# A nanobody against a cold-shock domain, swap by swap

The starting design is a nanobody set against the β-sheet face of a CSD domain-containing protein. Every structure and binding outcome here is computed by a model rather than measured.

Target: MADREVGTVKWFNDAKGYGFIQRDSGPDVFVHYRAIRGEGHRSLVEGQKVEFSVIQGQKGLQAEDVAKV

Starting nanobody: DVQLVESGGGLVQPGGSLRLSCAASGRTDSIFFMGWFRQAPGKAREFVVAISNYGDKMDAVSLEGRFTISRDNAKNTVYLQINSLRPEDTAVYYCASGLLSGDGFPWELEAYAYWGQGTLVTVSS

Here is the predicted structure of the unmutated complex.
């Protein structure tokens, strides 16, 4: 199965629609609002625990399928 | 307003290294991202690396990790360390700042409000 990690939202800017997730180990990972699981207003807040997968994107590491936990 | 001054460009041999500096002054409290772009002759300006106010770094994967951004907050200065230089890295390198109030992603030219004049890096084979 795809590897899932748990991390903590470092920051997320609602107006820009993106932010970064702090991982237990490894570099911080970029998160775009479209990667957040759900519908409607998809956003995160600093300190939110999330579960996600990490891929290597063209501009660095990206979070996919981000679920609030 | 923000003023940006790049320095450190020059002539280097293939395989060499170079460190560029970008000193920011003025309304530096308005900055959200600092980034480096480059423009080779006859080409469009392209994203190299960026660093956020929170220390998050982003880089163009096509550059194979040879370009590293760092920041000295006490000096309002960002640095670009360029390793394993190749002739295709020959370009004018620009420092840019994106504002807290701005739109766009750190890899987009349009996300940056202020630009330096550029510093030339020449890699001769």
């Amino acid at each position: 199965m795809a590897d899932r990690e748990v991390g903590t939202v470092k920051w997320f800017n609602d107006a820009k629609g993106y932010g970064f997730i702090q991982r237990d180990s490894g570099p911080d990972v970029f998160v775009h609002y479209r990667a957040i699981r759900g519908e409607g207003h998809r956003s995160l807040v600093e300190g939110q625990k999330v579960e996600f997968s990490v891929i290597q994107g063209q501009k660095g590491l990206q979070a996919e399928d981000v679920a609030k936990v | 307003d923000v003023q940006l001054v790049e320095s450190g460009g020059g002539l280097v041999q293939p395989g060499g290294s170079l460190r560029l500096s970008c000193a920011a002054s003025g309304r530096t409290d308005s900055i959200f991202f600092m980034g480096w772009f480059r423009q080779a002759p006859g080409k469009a300006r392209e994203f190299v690396v960026a660093i956020s106010n929170y220390g998050d770094k982003m880089d163009a994967v096509s550059l194979e990790g040879r370009f590293t951004i760092s920041r000295d907050n006490a000096k309002n200065t960002v640095y670009l360390q360029i390793n394993s230089l190749r002739p295709e890295d020959t370009a004018v390198y620009y420092c840019a700042s994106g504002l807290l109030s701005g739109d766009g992603f750190p890899w987009e030219l349009e996300a940056y409000a202020y630009w330096g004049q550029g510093t030339l890096v020449t890699v001769s084979s």

Numbering runs sequentially along each chain, not by an antibody scheme. The binder's CDR1 and CDR2 cover target Lys10, Trp11 and Phe20, while CDR3 lies across target Lys16, Tyr18, Phe30 and His32. Framework residues Phe47 and Val61 meet the target loop bearing Gln58 and Lys59. Each step swaps binder residues in the template, the best design so far.

## 1. Asp56 to Val, Leu100 to Tyr

Asp56 in CDR2 forms a salt bridge with target Lys10, hydrogen-bonds to Trp11 and rests on Phe20, close to the like-charged Asp28. Leu100 in CDR3 grazes target Lys16.

Due to these swaps, the predicted interaction is badly undermined. No reliable pose emerges. Valine can make neither of aspartate's polar bonds, a plausible cause, though Tyr100 may contribute.

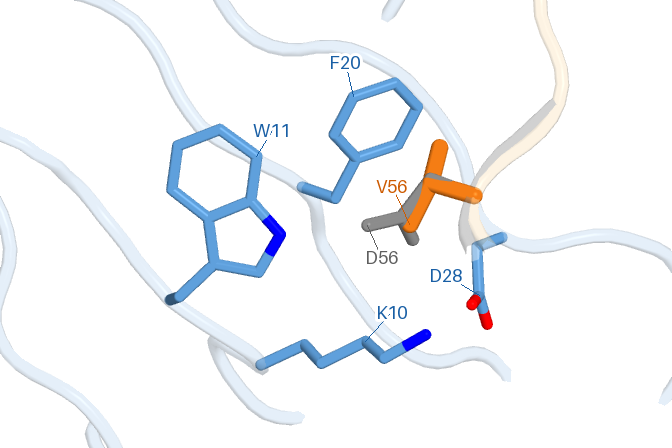
Asp56 to Val, overlaid on the template's pose near target Lys10, Trp11, Phe20 and Asp28, with the old side chain gray, the new one orange and target residues blue. These views use one predicted model apiece and draw its polar contacts as dashes; the text goes by what most predictions agree on, which may be fewer bonds.

## 2. Gly55 to Asp

Gly55 in CDR2 only brushes target Lys10.

The model says this swap leaves the interface about as strong as before. Asp55 finds no lasting partner, so its charge apparently goes unused. The template keeps glycine.

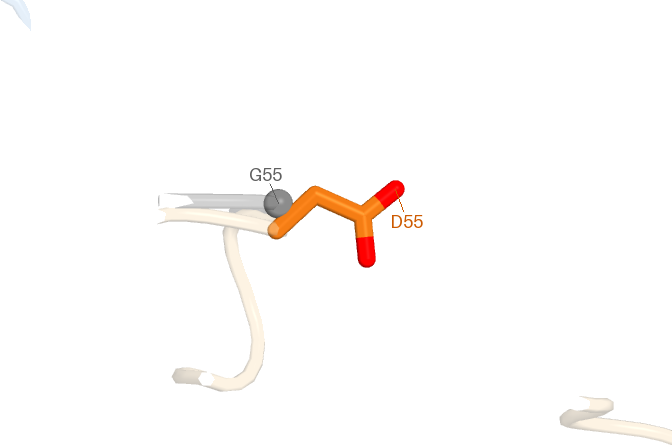
Gly55 to Asp, with no target residue near enough to draw.

## 3. Phe32 to Asn, Leu100 to Ile, Phe105 to Gln

Phe32 in CDR1 leans on target Trp11 and Lys16, and Leu100 grazes Lys16. Phe105 in CDR3 covers target Tyr18, Phe30 and His32.

According to the structural model, these swaps sharply decrease binding. The binder's placement becomes uncertain. Two polar amides probably cover this aromatic face poorly.

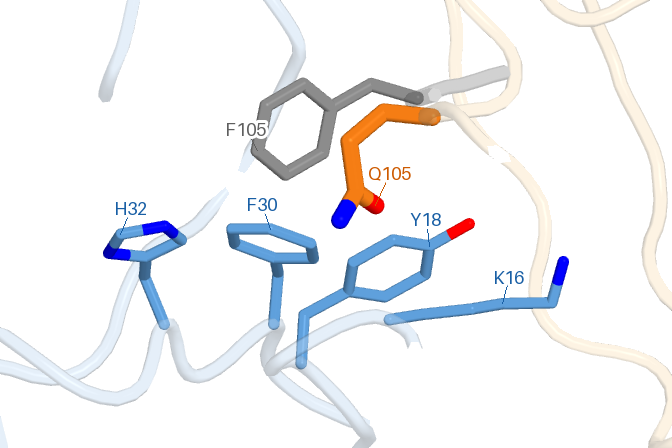
Phe105 to Gln, overlaid on the template's pose near target Lys16, Tyr18, Phe30 and His32.

## 4. Gly55 to Tyr, Gly104 to Pro

Gly55 skims target Lys10, while Gly104 in CDR3 hydrogen-bonds through its backbone to target Tyr18.

For this variant, predicted binding strength shrinks greatly. The model cannot place it with confidence. Proline restricts the backbone and lacks an amide hydrogen, which could disrupt the loop, but the bulky Tyr55 is also a suspect.

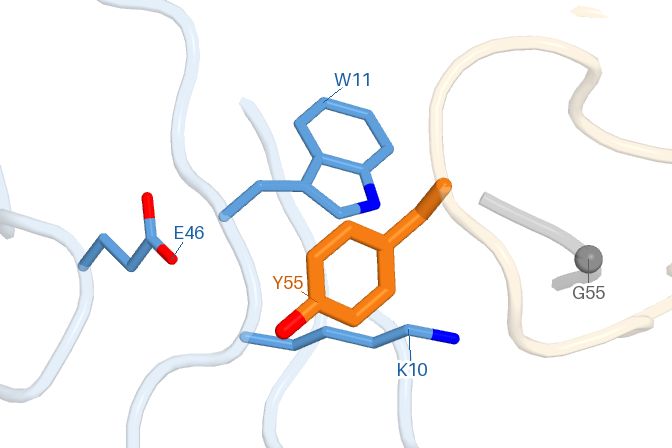
Gly55 to Tyr, overlaid on the template's pose near target Lys10, Trp11 and Glu46.

## 5. Asp59 to Gly, Phe105 to Leu

Asp59 in CDR2 lightly touches target Gln58, Lys59 and Gly60. Phe105 lies against target Tyr18, Phe30 and His32.

Swapped into the template, the pair boosts predicted binding, and both are carried forward. Gly59 stays in light contact and Leu105 retains only target Tyr18, so the contacts do not explain the gain.

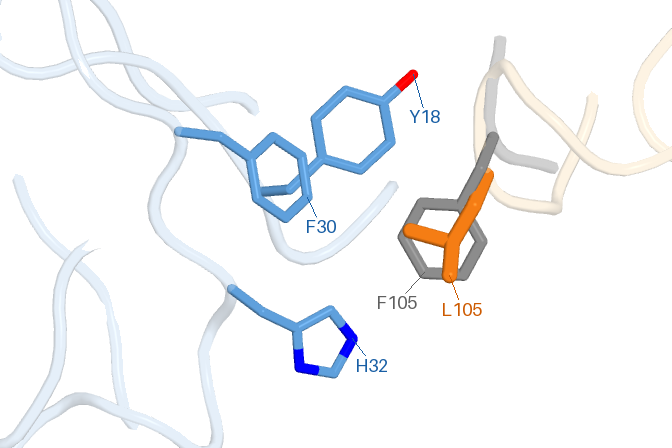
Phe105 to Leu, beside target Tyr18, Phe30 and His32.

## 6. Met58 to Ile, Gly59 to Glu, Gly104 to Tyr

Met58 in CDR2 rests on target Phe20. Gly59 skirts the target's Gln58–Gly60 loop, and Gly104 now just grazes target Tyr18.

Carrying these swaps, the design is probably a weaker binder than the template. It settles into no dependable pose. Replacing two glycines and a flexible methionine may hinder the loops' fit.

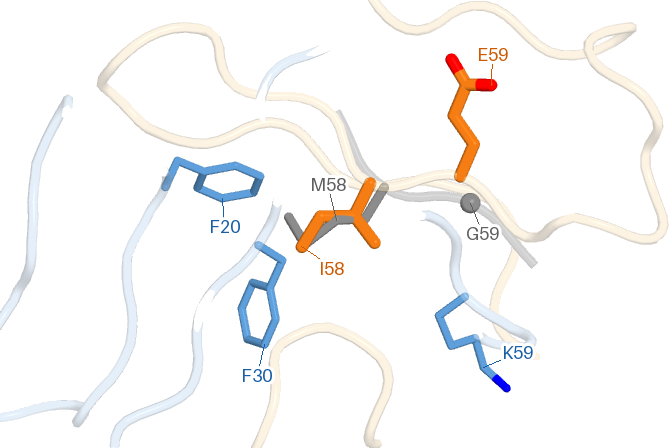
Met58 to Ile and Gly59 to Glu, near target Phe20, Phe30 and Lys59.

## 7. Gly59 to Leu, Gly102 to Tyr

Gly59 sits loosely against the same target loop. Gly102 in CDR3 makes a backbone hydrogen bond to target Lys16.

Due to these swaps, the modelled interaction is undermined. Yet Tyr102 keeps that bond, Leu59 pairs its backbone with target Lys59 and Gly60, and packing increases elsewhere. The loss is not evident from the contacts; the loops may be strained without their glycines.

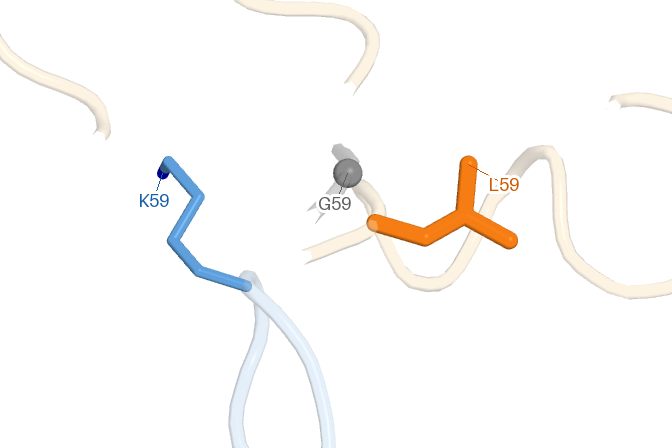
Gly59 to Leu, beside target Lys59.

## 8. Gly98 to Leu

Gly98, early in CDR3, has no consistent contact with the target.

The model says this swap greatly strengthens the interface, and it joins the template. Leu98 only brushes target Lys16 and Tyr18, while binder Met58 gains packing against target Lys59. So large a gain from such light contact suggests that leucine fills a gap and braces CDR3.

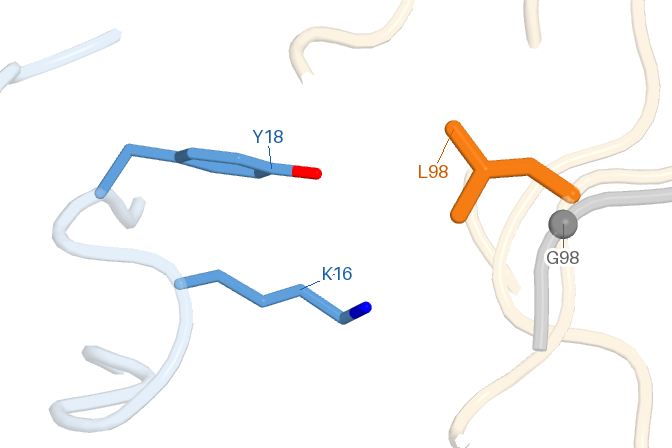
Gly98 to Leu, beside target Lys16 and Tyr18.

## 9. Leu100 to Trp, Leu105 to Trp, Pro106 to Leu

Leu100 now hydrogen-bonds through its backbone to target Lys16. Leu105 and Pro106 both press on target Tyr18.

According to the structural model, these swaps decrease binding substantially. Trp100 keeps its bond, Trp105 spans target Tyr18, Phe30 and His32, and Leu106 shifts to Phe30. However, binder Phe47 leaves target Lys59, Met58 leaves target Phe20, and Gly104 loses its bond to target Tyr18. The added bulk seems to unseat the binder.

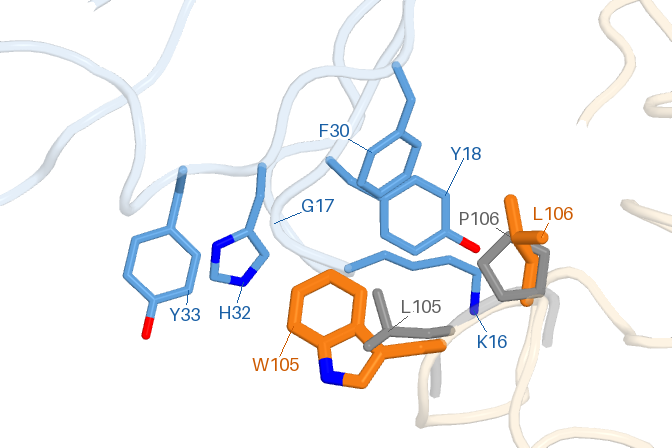
Leu105 to Trp and Pro106 to Leu, near target Lys16, Tyr18, Phe30 and His32.

## 10. Gly104 to Met

In this template, Gly104 has its backbone hydrogen bond to target Tyr18.

For the Met104 variant, computed binding strength shrinks. That bond disappears, and binder Phe33 comes off target Trp11, although Ser101 gains a backbone bond to target Lys16. The turn probably needs a shape that glycine adopts most easily.

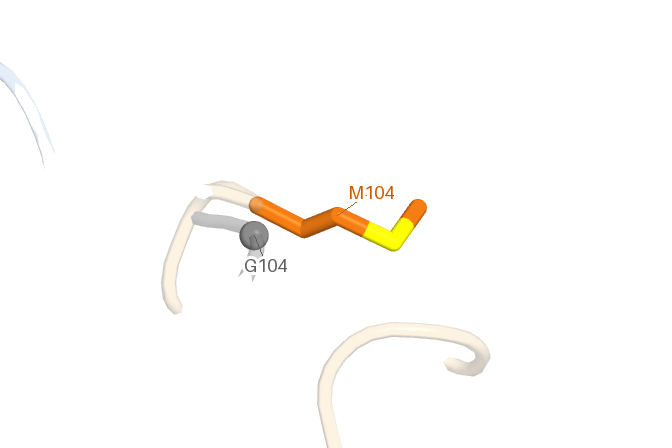
Gly104 to Met, with no target residue within drawing range.

## 11. Asp56 to Gln, Gly59 to Pro, Leu105 to Val

Asp56 holds the salt bridge to target Lys10, Gly59 now pairs its backbone with target Lys59 and Gly60, and Leu105 rests on target Tyr18.

Placed in the template, these swaps impair predicted binding. Gln56 hydrogen-bonds to target Trp11 and Asp28 but gives up the salt bridge. Pro59 loses the backbone pairing, while Val105 still reaches target Tyr18. Either lost interaction could account for the decline.

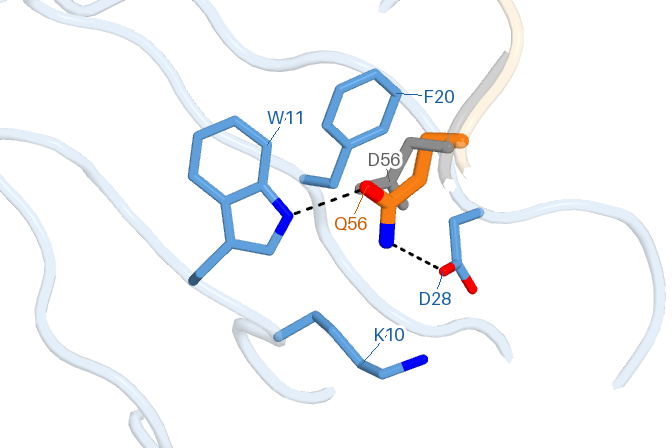
Asp56 to Gln, among target Lys10, Trp11, Phe20 and Asp28.

## 12. Ser101 to Thr

Ser101 in CDR3 makes no persistent target contact.

Carrying Thr101, the design probably binds much like the template, which stays unchanged. Threonine merely grazes target Lys16, so its extra methyl seems to add little here.

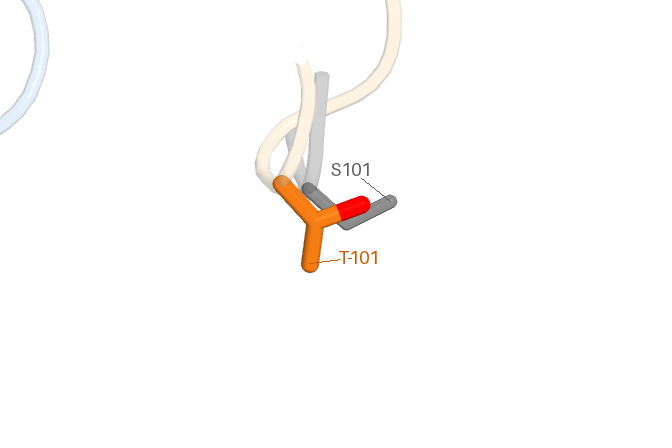
Ser101 to Thr, with no target residue close enough to show.

## 13. Lys57 to Arg, Gly102 to Asp, Gly104 to Ala

Lys57 in CDR2 brushes target Phe20. The backbones of Gly102 and Gly104 bond to target Lys16 and Tyr18, respectively.

Due to these swaps, the predicted interaction is severely undermined. Arg57 and Asp102 preserve the old contacts, but Ala104 loses the hydrogen bond. This echoes Met104 and hints that even a methyl is unwelcome, though the other swaps may add to the loss.

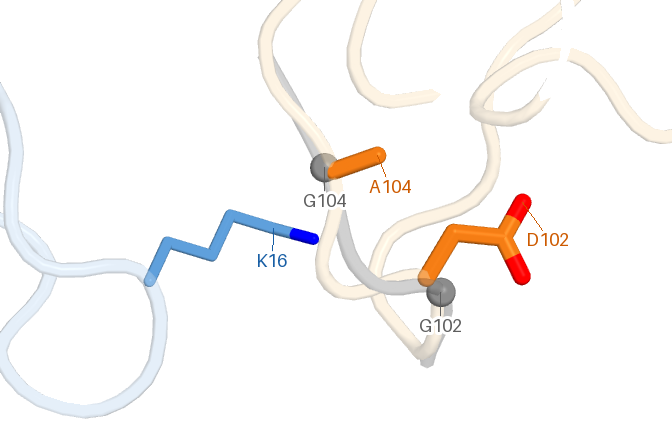
Gly102 to Asp and Gly104 to Ala, near target Lys16.

## 14. Phe33 to Trp, Pro106 to Met, Trp107 to Phe

Phe33 in CDR1 lies against target Trp11 and Tyr18. In CDR3, Pro106 meets target Tyr18, and Trp107 covers target Phe30 and Lys59.

The model says these swaps greatly weaken the interface. No trustworthy pose remains. All three residues stay hydrophobic, suggesting that shape matters as much as greasiness on this face.

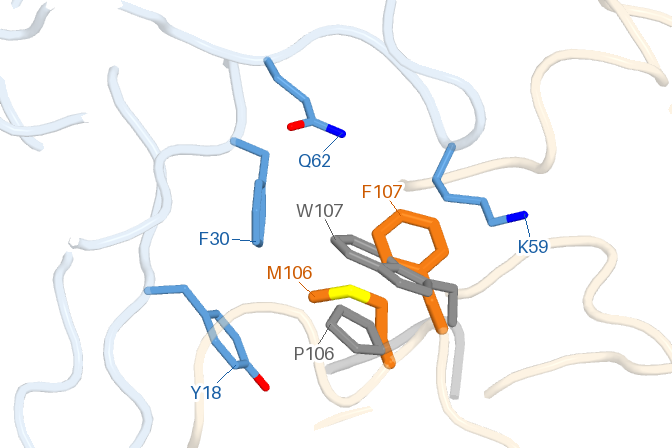
Trp107 to Phe and Pro106 to Met, overlaid on the template's pose near target Tyr18, Phe30, Lys59 and Gln62.

## 15. Phe32 to Ile, Gly59 to Glu

Phe32 now nestles among target Trp11, Asn13, Lys16 and Tyr18. Gly59 pairs with the backbone of target Lys59 and Gly60.

According to the structural model, these swaps decrease binding. Glu59 maintains the pairing, but Ile32 only skims target Trp11 and Lys16, and binder Gly104 loses its bond to target Tyr18. Isoleucine, branched near the backbone, may fit poorly, though Glu59 could share the responsibility.

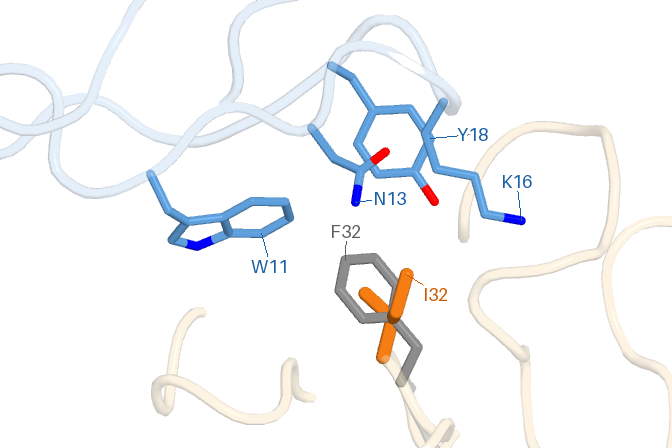
Phe32 to Ile, near target Trp11, Asn13, Lys16 and Tyr18.

## 16. Phe32 to Leu, Asp56 to Glu, Ser101 to Thr

Phe32 contacts target Trp11, Asn13, Lys16 and Tyr18. Asp56 bonds to target Lys10 and Trp11, while Ser101 has no regular partner.

For this variant, predicted binding strength grows, and all three swaps are kept. Leu32 packs against target Trp11 and Lys16. Glu56 retains the salt bridge and hydrogen bond and adds packing on target Trp11 and Asp28, despite the latter's like charge. Thr101 gains a backbone bond to target Lys16.

Binder Tyr54 and Leu100 lose their backbone bonds, and Phe33 leaves target Trp11. Glutamate's longer reach may help, but no swap can be credited alone, and Thr101 by itself makes little difference in step 12.

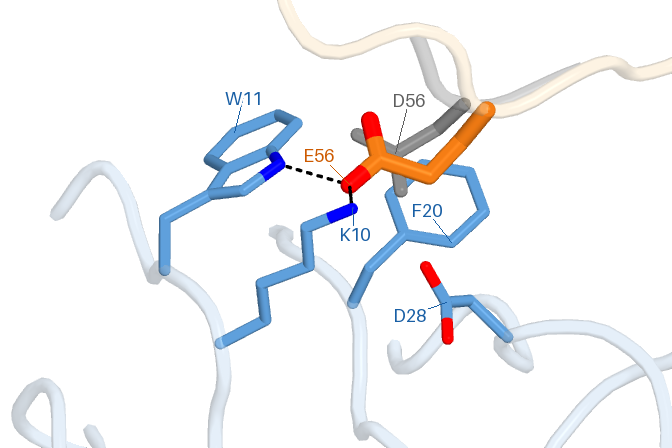
Asp56 to Glu, among target Lys10, Trp11, Phe20 and Asp28.

## What this target wants

The best design comes from step 16 and carries Leu32, Glu56, Gly59, Leu98, Thr101 and Leu105. It has a confidently modelled interface and is predicted to bind far better than the start.

Final nanobody: DVQLVESGGGLVQPGGSLRLSCAASGRTDSILFMGWFRQAPGKAREFVVAISNYGEKMGAVSLEGRFTISRDNAKNTVYLQINSLRPEDTAVYYCASLLLTGDGLPWELEAYAYWGQGTLVTVSS

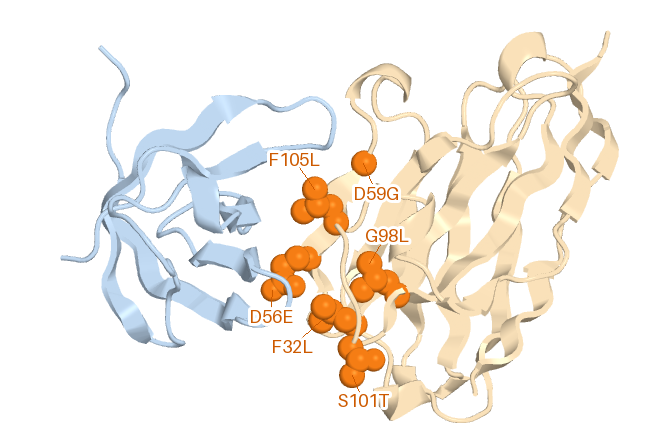
The final complex, with the target pale blue, the binder pale orange and side chains that differ from the start as orange spheres.

The predictions favor well-fitted hydrophobic side chains over the target's aromatic face. Binder Leu32 and Tyr54 cover target Trp11, and binder Phe33, Leu105 and Pro106 cover target Tyr18. Binder Met58 and Trp107 lie on target Phe30 and Lys59, with Met58 also reaching Phe20. Leucine at binder position 98, against target Lys16, gives the clearest single predicted gain.

For polar contacts, the predictions favor an acid at binder position 56, facing target Lys10 and Trp11. Backbone bonds supply the rest: binder residues 99, 101 and 102 to target Lys16, Gly104 to target Tyr18, and Gly59 and Val61 to target Lys59 and Gln58, respectively.

Above all, they disfavor replacing binder Gly104. With less certainty, because those swaps come in groups, they also disfavor replacing Gly59, Gly102 or Pro106, neutralizing position 56, putting polar amides at 32 and 105, and crowding CDR3 with large aromatics.